# Editing an antibody Fv against bacterial elongation factor Ts

An aspartate sits in a loop of elongation factor Ts, close in sequence to a lysine, a leucine and a glutamate, so that one short stretch offers both charges and a nonpolar side chain. This loop, with nearby helices and a patch of aromatic residues, formed the site for an antibody Fv. All structures and binding outcomes here were computed from models of the complex, and none was measured.

Target sequence: MAGITAAMVKELREMTGAGPLDCKKALEENDGDLQKAAEYLREKGIAKAQKKLGKGRTMNEGVVEVYQHFNKRLAVIVEVNCETDFVANTDQFQSFAKDVALHISSMRPHYVKREDVPADKLEYERNLQLRAEDLEGKPENIKEKIVEGRLDKWFKDIVLMEQEFLKDDSKTIAQLLEETVAAIGESVQISRFSVFALGEDDEDAGEEE

Starting Fv: VH: EVQLVESGGGLIQPGGSLRLSCAASGLYVDLFRMHWVRQAPGKGLEWVSVLTVEGDAYYADSVKGRFTISRNNSKNTLYLQMNSLRAEDTAIYYCARSAGRGEFSWGQGTLVTVSS VL: DIQMTQSPSSVSASVGDRVTITCRASQGIGDKLAWYQQKPGKAPQLLIYAADDRASGVPPRFSGSGSGTDFTLTITSLQPEDFASYYCQQYYNSYSLTFGGGTKVEIK

Predicted structure:
């Protein structure tokens, strides 16, 4: 605690980009160990990012990322937003946008988030699940509980934020976004996407997108 | 509809080499994790290899150093180059596409027999 | 590599019986476990993913349970079409998948 020097604080600031008071506190909490202090600052940043995702922040910057498959028979356009043009130009943010575009091209979600699913699509799927032959003879309240569980699985198939990430099955796209927010210190949102695949039915790519 | 069609199996002597092909339709092989899984006669399933979307390859210990997974994106085809074949490599070899959540789309398989 | 120990290796059962198959992982894998059914001469078919989630079209007589290292597949009323081989498979490590040794369910 005694012996935290201005030189140590300066070095941690250069390593992390954190403010001098935060760096001094991190060094004090970690007995002057630069690496532990840097990890301390990182862990605090993750907790802050999770709180930011719970708030409706203004996100007017970002990128429109495009993935075009080399044979030109598949393309994906996705809008990924953040708060500032500075973050939009970082390698970290642009890598996230590229990962999301590639993921969409492979996993073909229909919607960004669960609340984007139109009510008529949800009710159509619900009614289809209720007519499943394996539910015949069950009480109505039991059928409804089973179908709600099946709808949860259906959401995880068609909703981008709930899909397992193409490159790392241990996390969802939502979790990848949380990690990105923690790393860059700004709110991030995937706003919308379109998938164009040569020869696919307009009904599949129509108004619901 | 997704279809995976394996070919290139056959009878080979121990120490020989063989290349398996998996022609895909209804999907692009470079947009999914693509796997080889084998099944010896009367035995269970054994994972062999994966090729990631980024092009990184991983192998089961039993084949590491002898087998090479690859793809040709223009032909939409996955390959398994098998060198230094042993009798225990005798199996039906399946090509599989990982669809997330443990879900795989499977081919019909191709038989490799390694025998003197 | 994560080793998957599956038991029993076979079971003889009658239509209507309850069948229980177990699978143990050599380390914790969370819920990243799938169950497959394979009929002779056919490719495997997914039954259960995420330890307890039924794949689309799988009858409710199939259920999975467990997490961490110990997992169970239960067939609550065996039907004629259920006589097949069953495999567990971990996908916790997407780059080093492993299967259990299999369980053959045979008609008594």

Binder residues are marked HC (heavy chain) or LC (light chain), and unmarked residues belong to the target. Numbering runs sequentially along each chain and follows no antibody scheme. Each variant was made from, and compared with, the best design up to that point, called the working design.

## HC R33G

As a result of HC R33G, predicted affinity fell sharply. In CDR-H1, HC Arg33 had formed a salt bridge with Asp169 and a hydrogen bond to the backbone of Leu166. Glycine has no side chain for either job, and the variant could not be placed reliably on the target. The arginine probably anchored the Fv to this loop, although the added flexibility of glycine may also have mattered. The starting Fv remained the working design.

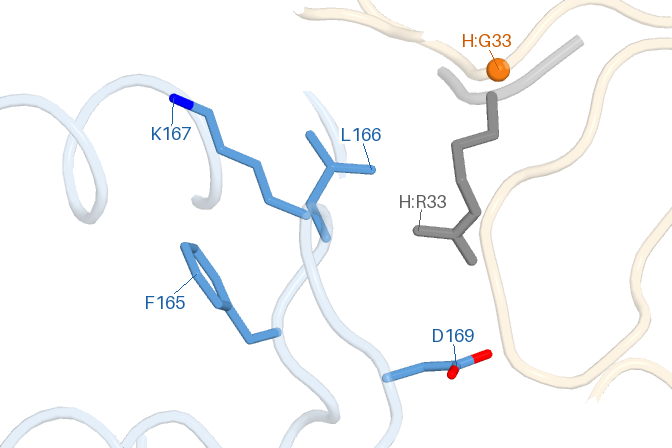
HC R33G beside Leu166, Lys167 and Asp169, with the old side chain in gray, the new one in orange and target residues in blue. Only one of the repeated predictions is pictured each time, with dashes for its possible hydrogen bonds; the discussion ignores those that don't recur across predictions.

## LC K32R

Binding after LC K32R was predicted to be stronger. LC Lys32, in CDR-L1, had made a salt bridge with Glu164. Arginine kept it and also reached Asp169, pairing with its charge, lying against it and hydrogen-bonding to its backbone. The broad guanidinium group can donate hydrogen bonds in several directions, which likely let it span the acidic residues of this loop. The edit was carried forward.

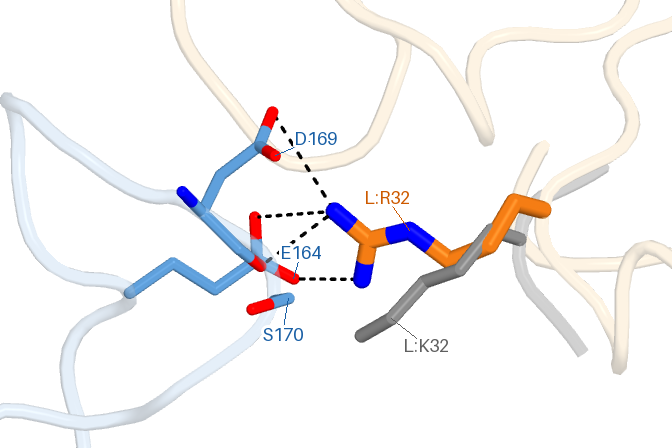
LC K32R with Glu164, Asp169 and Ser170.

## HC R33K

The HC R33K variant, modelled in complex with the target, seemed to bind about as well as the working design. Lysine preserved the salt bridge with Asp169 but gave up the hydrogen bond to the Leu166 backbone. Set beside the glycine result, this suggested that a long, positively charged side chain mattered more here than that hydrogen bond. HC Arg33 stayed.

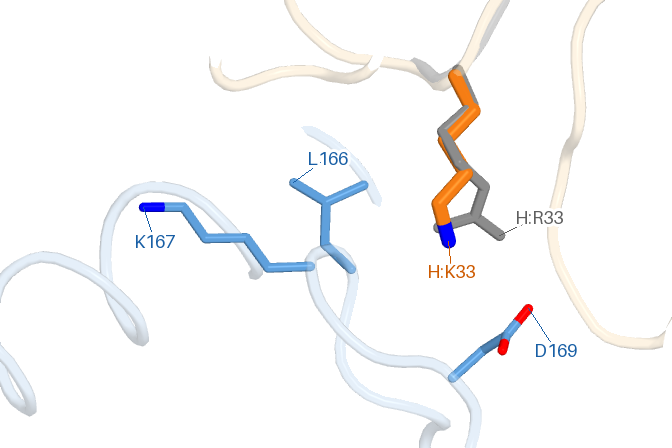
HC R33K with Leu166, Lys167 and Asp169.

## HC Y28R + HC F32L

With HC Y28R + HC F32L, predicted affinity dropped steeply. HC Tyr28 had rested against His69 and Leu74, while HC Phe32 had only grazed Ser106. The variant gave no trustworthy model of the complex, so its new contacts could not be read. Both edits removed an aromatic ring from CDR-H1, and one put a charge against a partly nonpolar patch. Either or both could have caused the loss, and neither was kept.

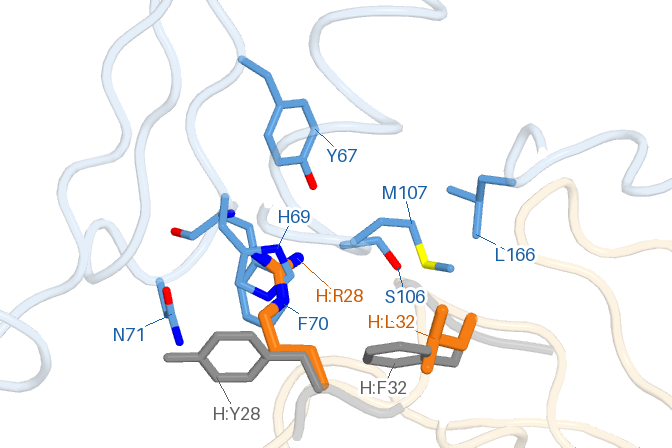
HC Y28R + HC F32L laid onto the earlier design's pose, near His69, Phe70, Asn71 and Ser106.

## HC F32H + HC S98A

Modelled binding after HC F32H + HC S98A was stronger. Where HC Phe32 had made only glancing contact with Ser106, histidine packed against this helix residue and formed a hydrogen bond with it. An imidazole keeps a flat ring while adding polar nitrogens, a reasonable match for a serine. HC residue 98, in CDR-H3, had no lasting target contact as either serine or alanine.

The histidine offered the more visible explanation, but an indirect effect of the alanine on loop shape could not be excluded. Both edits entered the working design.

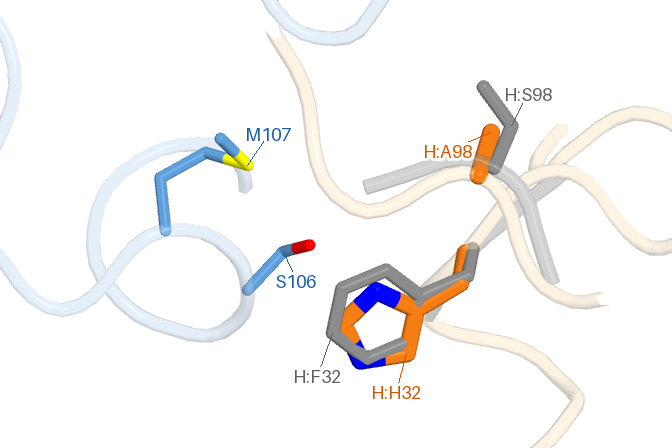
HC F32H + HC S98A with Ser106 and Met107.

## HC F104M

In the modelled complex, the HC F104M variant appeared no different in binding strength. Neither phenylalanine nor methionine at this CDR-H3 position held a steady contact with the target. Elsewhere, framework residue HC Ser74 lost its packing against Phe70, at no evident cost. Exchanging one large nonpolar side chain for another away from the interface seemed to be tolerated, and the working design was unchanged.

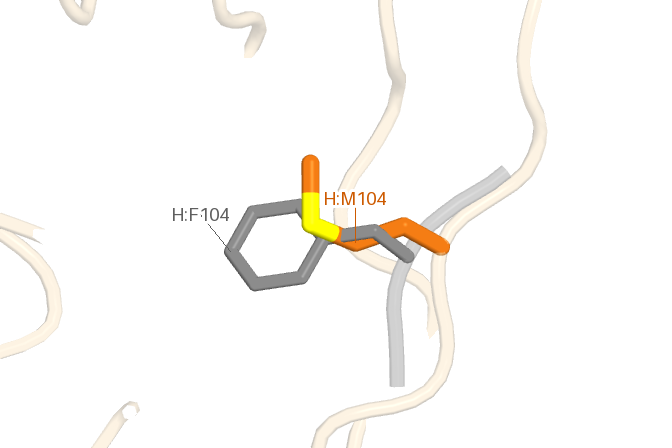
HC F104M, with no target residue close enough to be drawn.

## HC E54D

Predicted affinity held about level with HC E54D. In the working design, HC Glu54 of CDR-H2 lay against Lys167. The shorter aspartate kept that contact and added a salt bridge, while HC Ser74 again came away from Phe70. The new ion pair brought no net benefit, perhaps because exposed charges give up favorable interactions with water when they pair. Glutamate was retained.

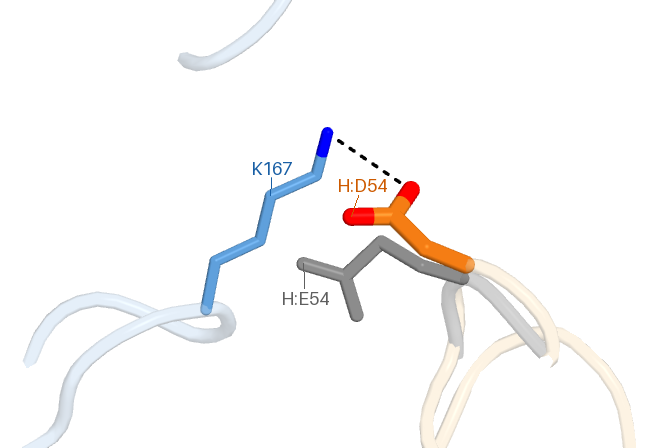
HC E54D with Lys167.

## HC V53L + LC Y95D

Binding after HC V53L + LC Y95D was computed to be weaker. In CDR-H2, leucine packed against Leu166 as HC Val53 had. In CDR-L3, LC Tyr95 had hydrogen-bonded to the backbone of Lys167, whereas aspartate made no consistent contact. The salt bridge from HC Arg33 to Asp169 also disappeared, as did the packing of HC Ser74 on Phe70.

Aspartate may have been too short to reach the backbone, and its charge may have disturbed the pairing around Asp169. The bulkier leucine could also have shifted the fit, so the loss could not be assigned to one edit. Both were dropped.

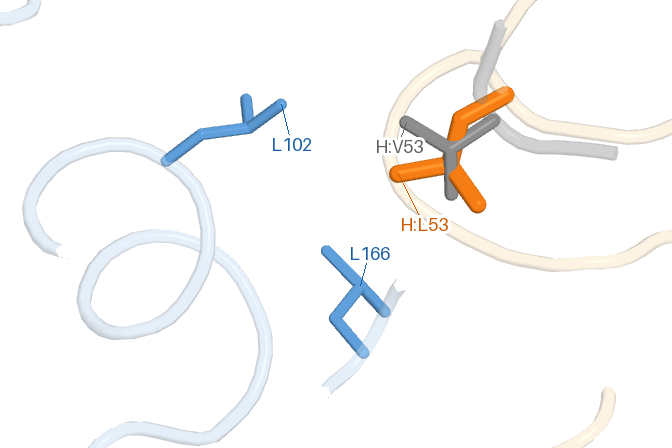
The HC V53L edit with Leu102 and Leu166.

## HC L31H

The HC L31H variant, modelled with the target, looked like a much weaker binder. HC Leu31 of CDR-H1 had nestled among Tyr67, His69, Ser105 and Ser106, with its backbone hydrogen-bonded to Ser106. With histidine there, the position of the Fv became uncertain. The leucine apparently filled a snug space between strand, loop and helix, which a flat, more polar ring may have fitted poorly. HC Leu31 stayed.

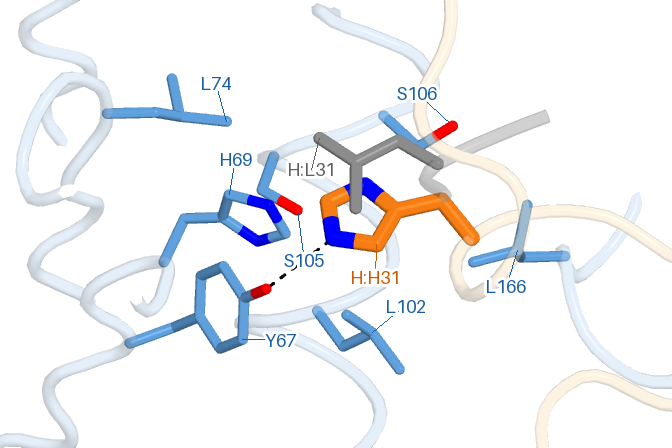
HC L31H among Tyr67, His69, Leu102, Ser105 and Ser106.

## LC R32N

As a result of LC R32N, computed affinity decreased greatly. Asparagine lost the arginine's contacts with Glu164 and Asp169 and merely brushed Ser170. Farther off, LC Asp53 lost its salt bridge with Lys153, LC Pro60 left Asp134, and HC Ser74 left Phe70. HC Val53 gained packing on Leu102 and HC Glu54 a salt bridge with Lys167, but these did not compensate.

With arginine ahead of lysine and asparagine far behind arginine, the position seemed to need both positive charge and reach. LC Arg32 was retained.

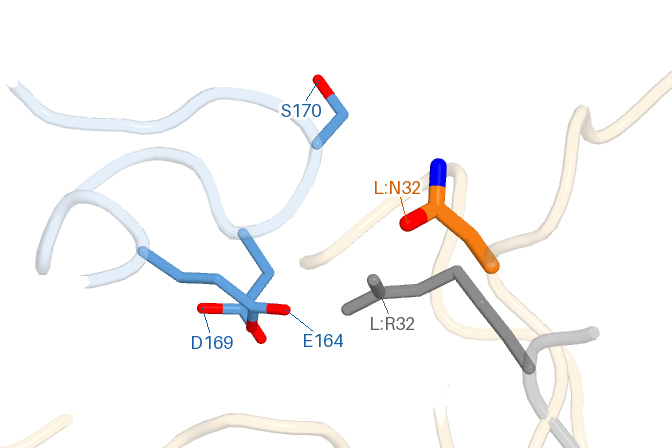
LC R32N with Glu164, Asp169 and Ser170.

## HC A99Y

Binding after HC A99Y was expected to be stronger. HC Ala99, in CDR-H3, had scarcely reached Met107. Tyrosine packed against that helix residue and hydrogen-bonded to its backbone, and LC Asp52 gained a salt bridge with Lys153. The backbone hydrogen bond from HC Arg101 to Glu164 was lost, along with the contact between HC Ser74 and Phe70.

The larger side chain probably occupied space that alanine had left empty, with a ring well suited to methionine's nonpolar surface. This variant became the working design.

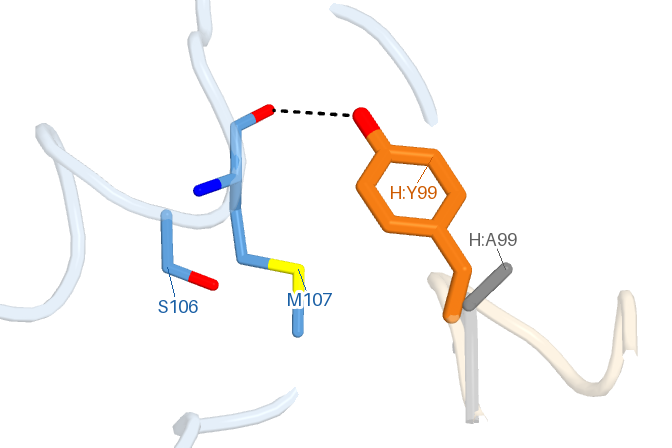
HC A99Y with Ser106 and Met107.

## HC E54G

In complex with the target, the HC E54G variant was modelled as a weaker binder. HC Glu54 had packed against Lys167, and glycine made no stable contact in its place. Since aspartate had been tolerated earlier, an acidic side chain of either length seemed useful beside this lysine. Glycine may also have loosened CDR-H2. The edit was not kept.

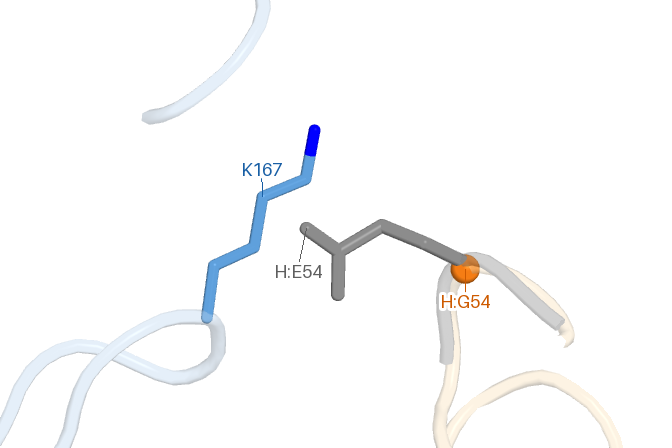
HC E54G with Lys167.

## HC R33K + LC N93D

With HC R33K + LC N93D, predicted affinity stayed about the same. As before, HC Lys33 paired with Asp169 without the arginine's hydrogen bond to the Leu166 backbone. LC residue 93, in CDR-L3, did not steadily touch the target as asparagine or as aspartate. The result again suggested that either basic residue could serve at HC position 33. Neither edit was carried forward.

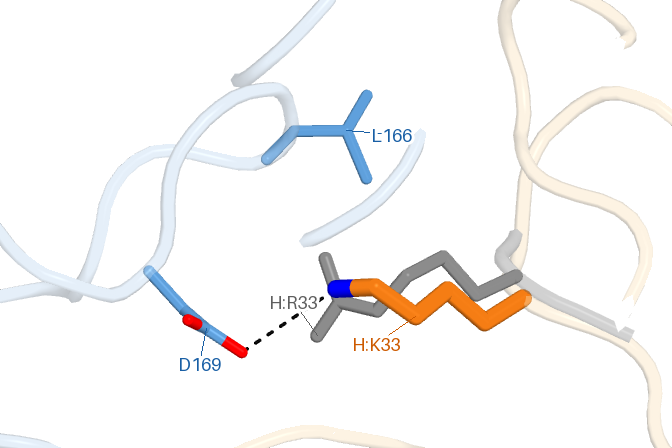
The HC R33K edit with Leu166 and Asp169.

## HC E54D + HC F104M

Predicted binding after HC E54D + HC F104M was weaker. HC Asp54 kept the glutamate's packing on Lys167 and added a salt bridge, while HC residue 104 remained out of steady contact. These contacts did not explain the decline. Each edit had been about neutral alone, but that was before HC Tyr99 was introduced, so either the combination or the changed background may have mattered. The working design stood.

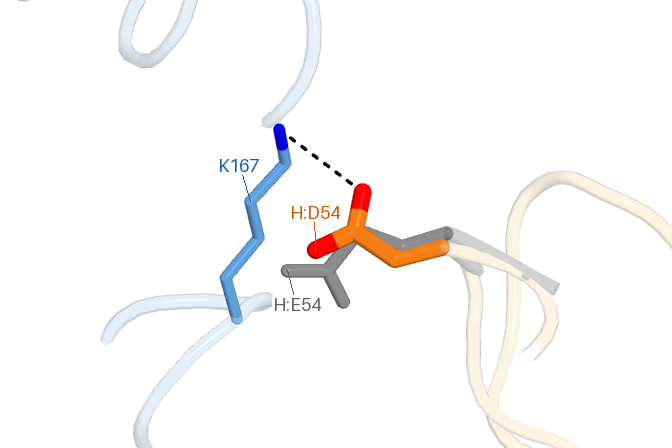
The HC E54D edit with Lys167.

## HC Y28V

The HC Y28V variant, as modelled on the target, was seemingly a far weaker binder. HC Tyr28 had covered both His69 and Leu74, but valine reached only His69. HC Tyr99 also lost its packing and hydrogen bond with Met107, which suggested that the smaller residue had altered how the heavy chain sat. The earlier variant containing HC Y28R had likewise fared badly, consistent with a need for the large ring. HC Tyr28 stayed.

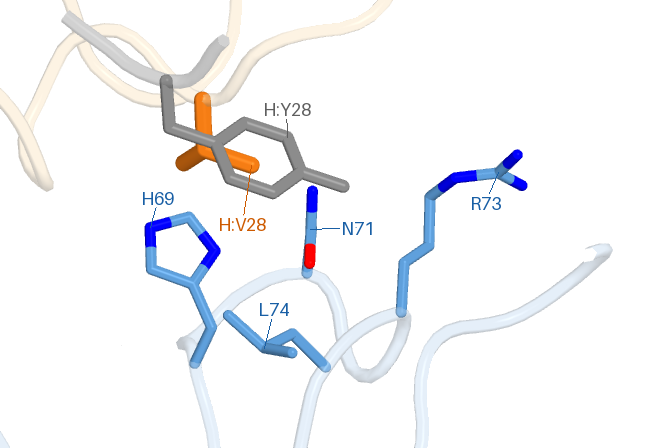
HC Y28V with His69, Asn71, Arg73 and Leu74.

## The final design

The best design overall carried LC K32R + HC F32H + HC S98A + HC A99Y. It was predicted to bind far more strongly than the starting Fv, and its interface was modelled with confidence.

Final Fv: VH: EVQLVESGGGLIQPGGSLRLSCAASGLYVDLHRMHWVRQAPGKGLEWVSVLTVEGDAYYADSVKGRFTISRNNSKNTLYLQMNSLRAEDTAIYYCARAYGRGEFSWGQGTLVTVSS VL: DIQMTQSPSSVSASVGDRVTITCRASQGIGDRLAWYQQKPGKAPQLLIYAADDRASGVPPRFSGSGSGTDFTLTITSLQPEDFASYYCQQYYNSYSLTFGGGTKVEIK

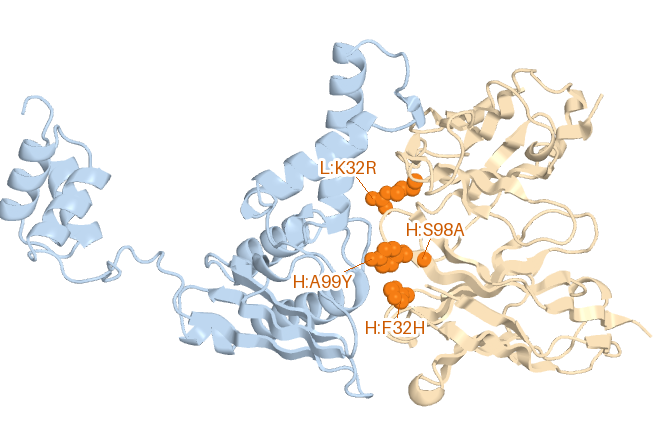
The whole final complex, with the target in pale blue, the binder in pale orange and side chains that differ from the start as orange spheres.

## What this target wants from a binder

At the loop from Glu164 to Asp169, the predictions favored long, positively charged side chains: arginine at LC 32, and arginine or lysine at HC 33. Beside Lys167 they favored an acidic residue at HC 54. They also supported keeping LC Tyr95 for its hydrogen bond to the Lys167 backbone, although it was changed only alongside another edit.

Around Tyr67, His69 and Leu74, the predictions favored close packing by HC Tyr28 and HC Leu31. At Ser106 and Met107 they favored rings that can also hydrogen-bond, namely tyrosine at HC 99 and histidine at HC 32, the latter tested only together with HC Ala98. In the final model, LC Asp52 and LC Asp53 paired with Lys153, LC Arg54 with Asp134, and HC Arg101 with Asp157, but none of these binder positions was edited.

The predictions argued against short, uncharged residues at LC 32 or HC 33, glycine at HC 54, a small side chain at HC 28 and a polar ring at HC 31. They also cautioned against assuming that an extra salt bridge would help, or that individually neutral edits would stay neutral when combined in a later design.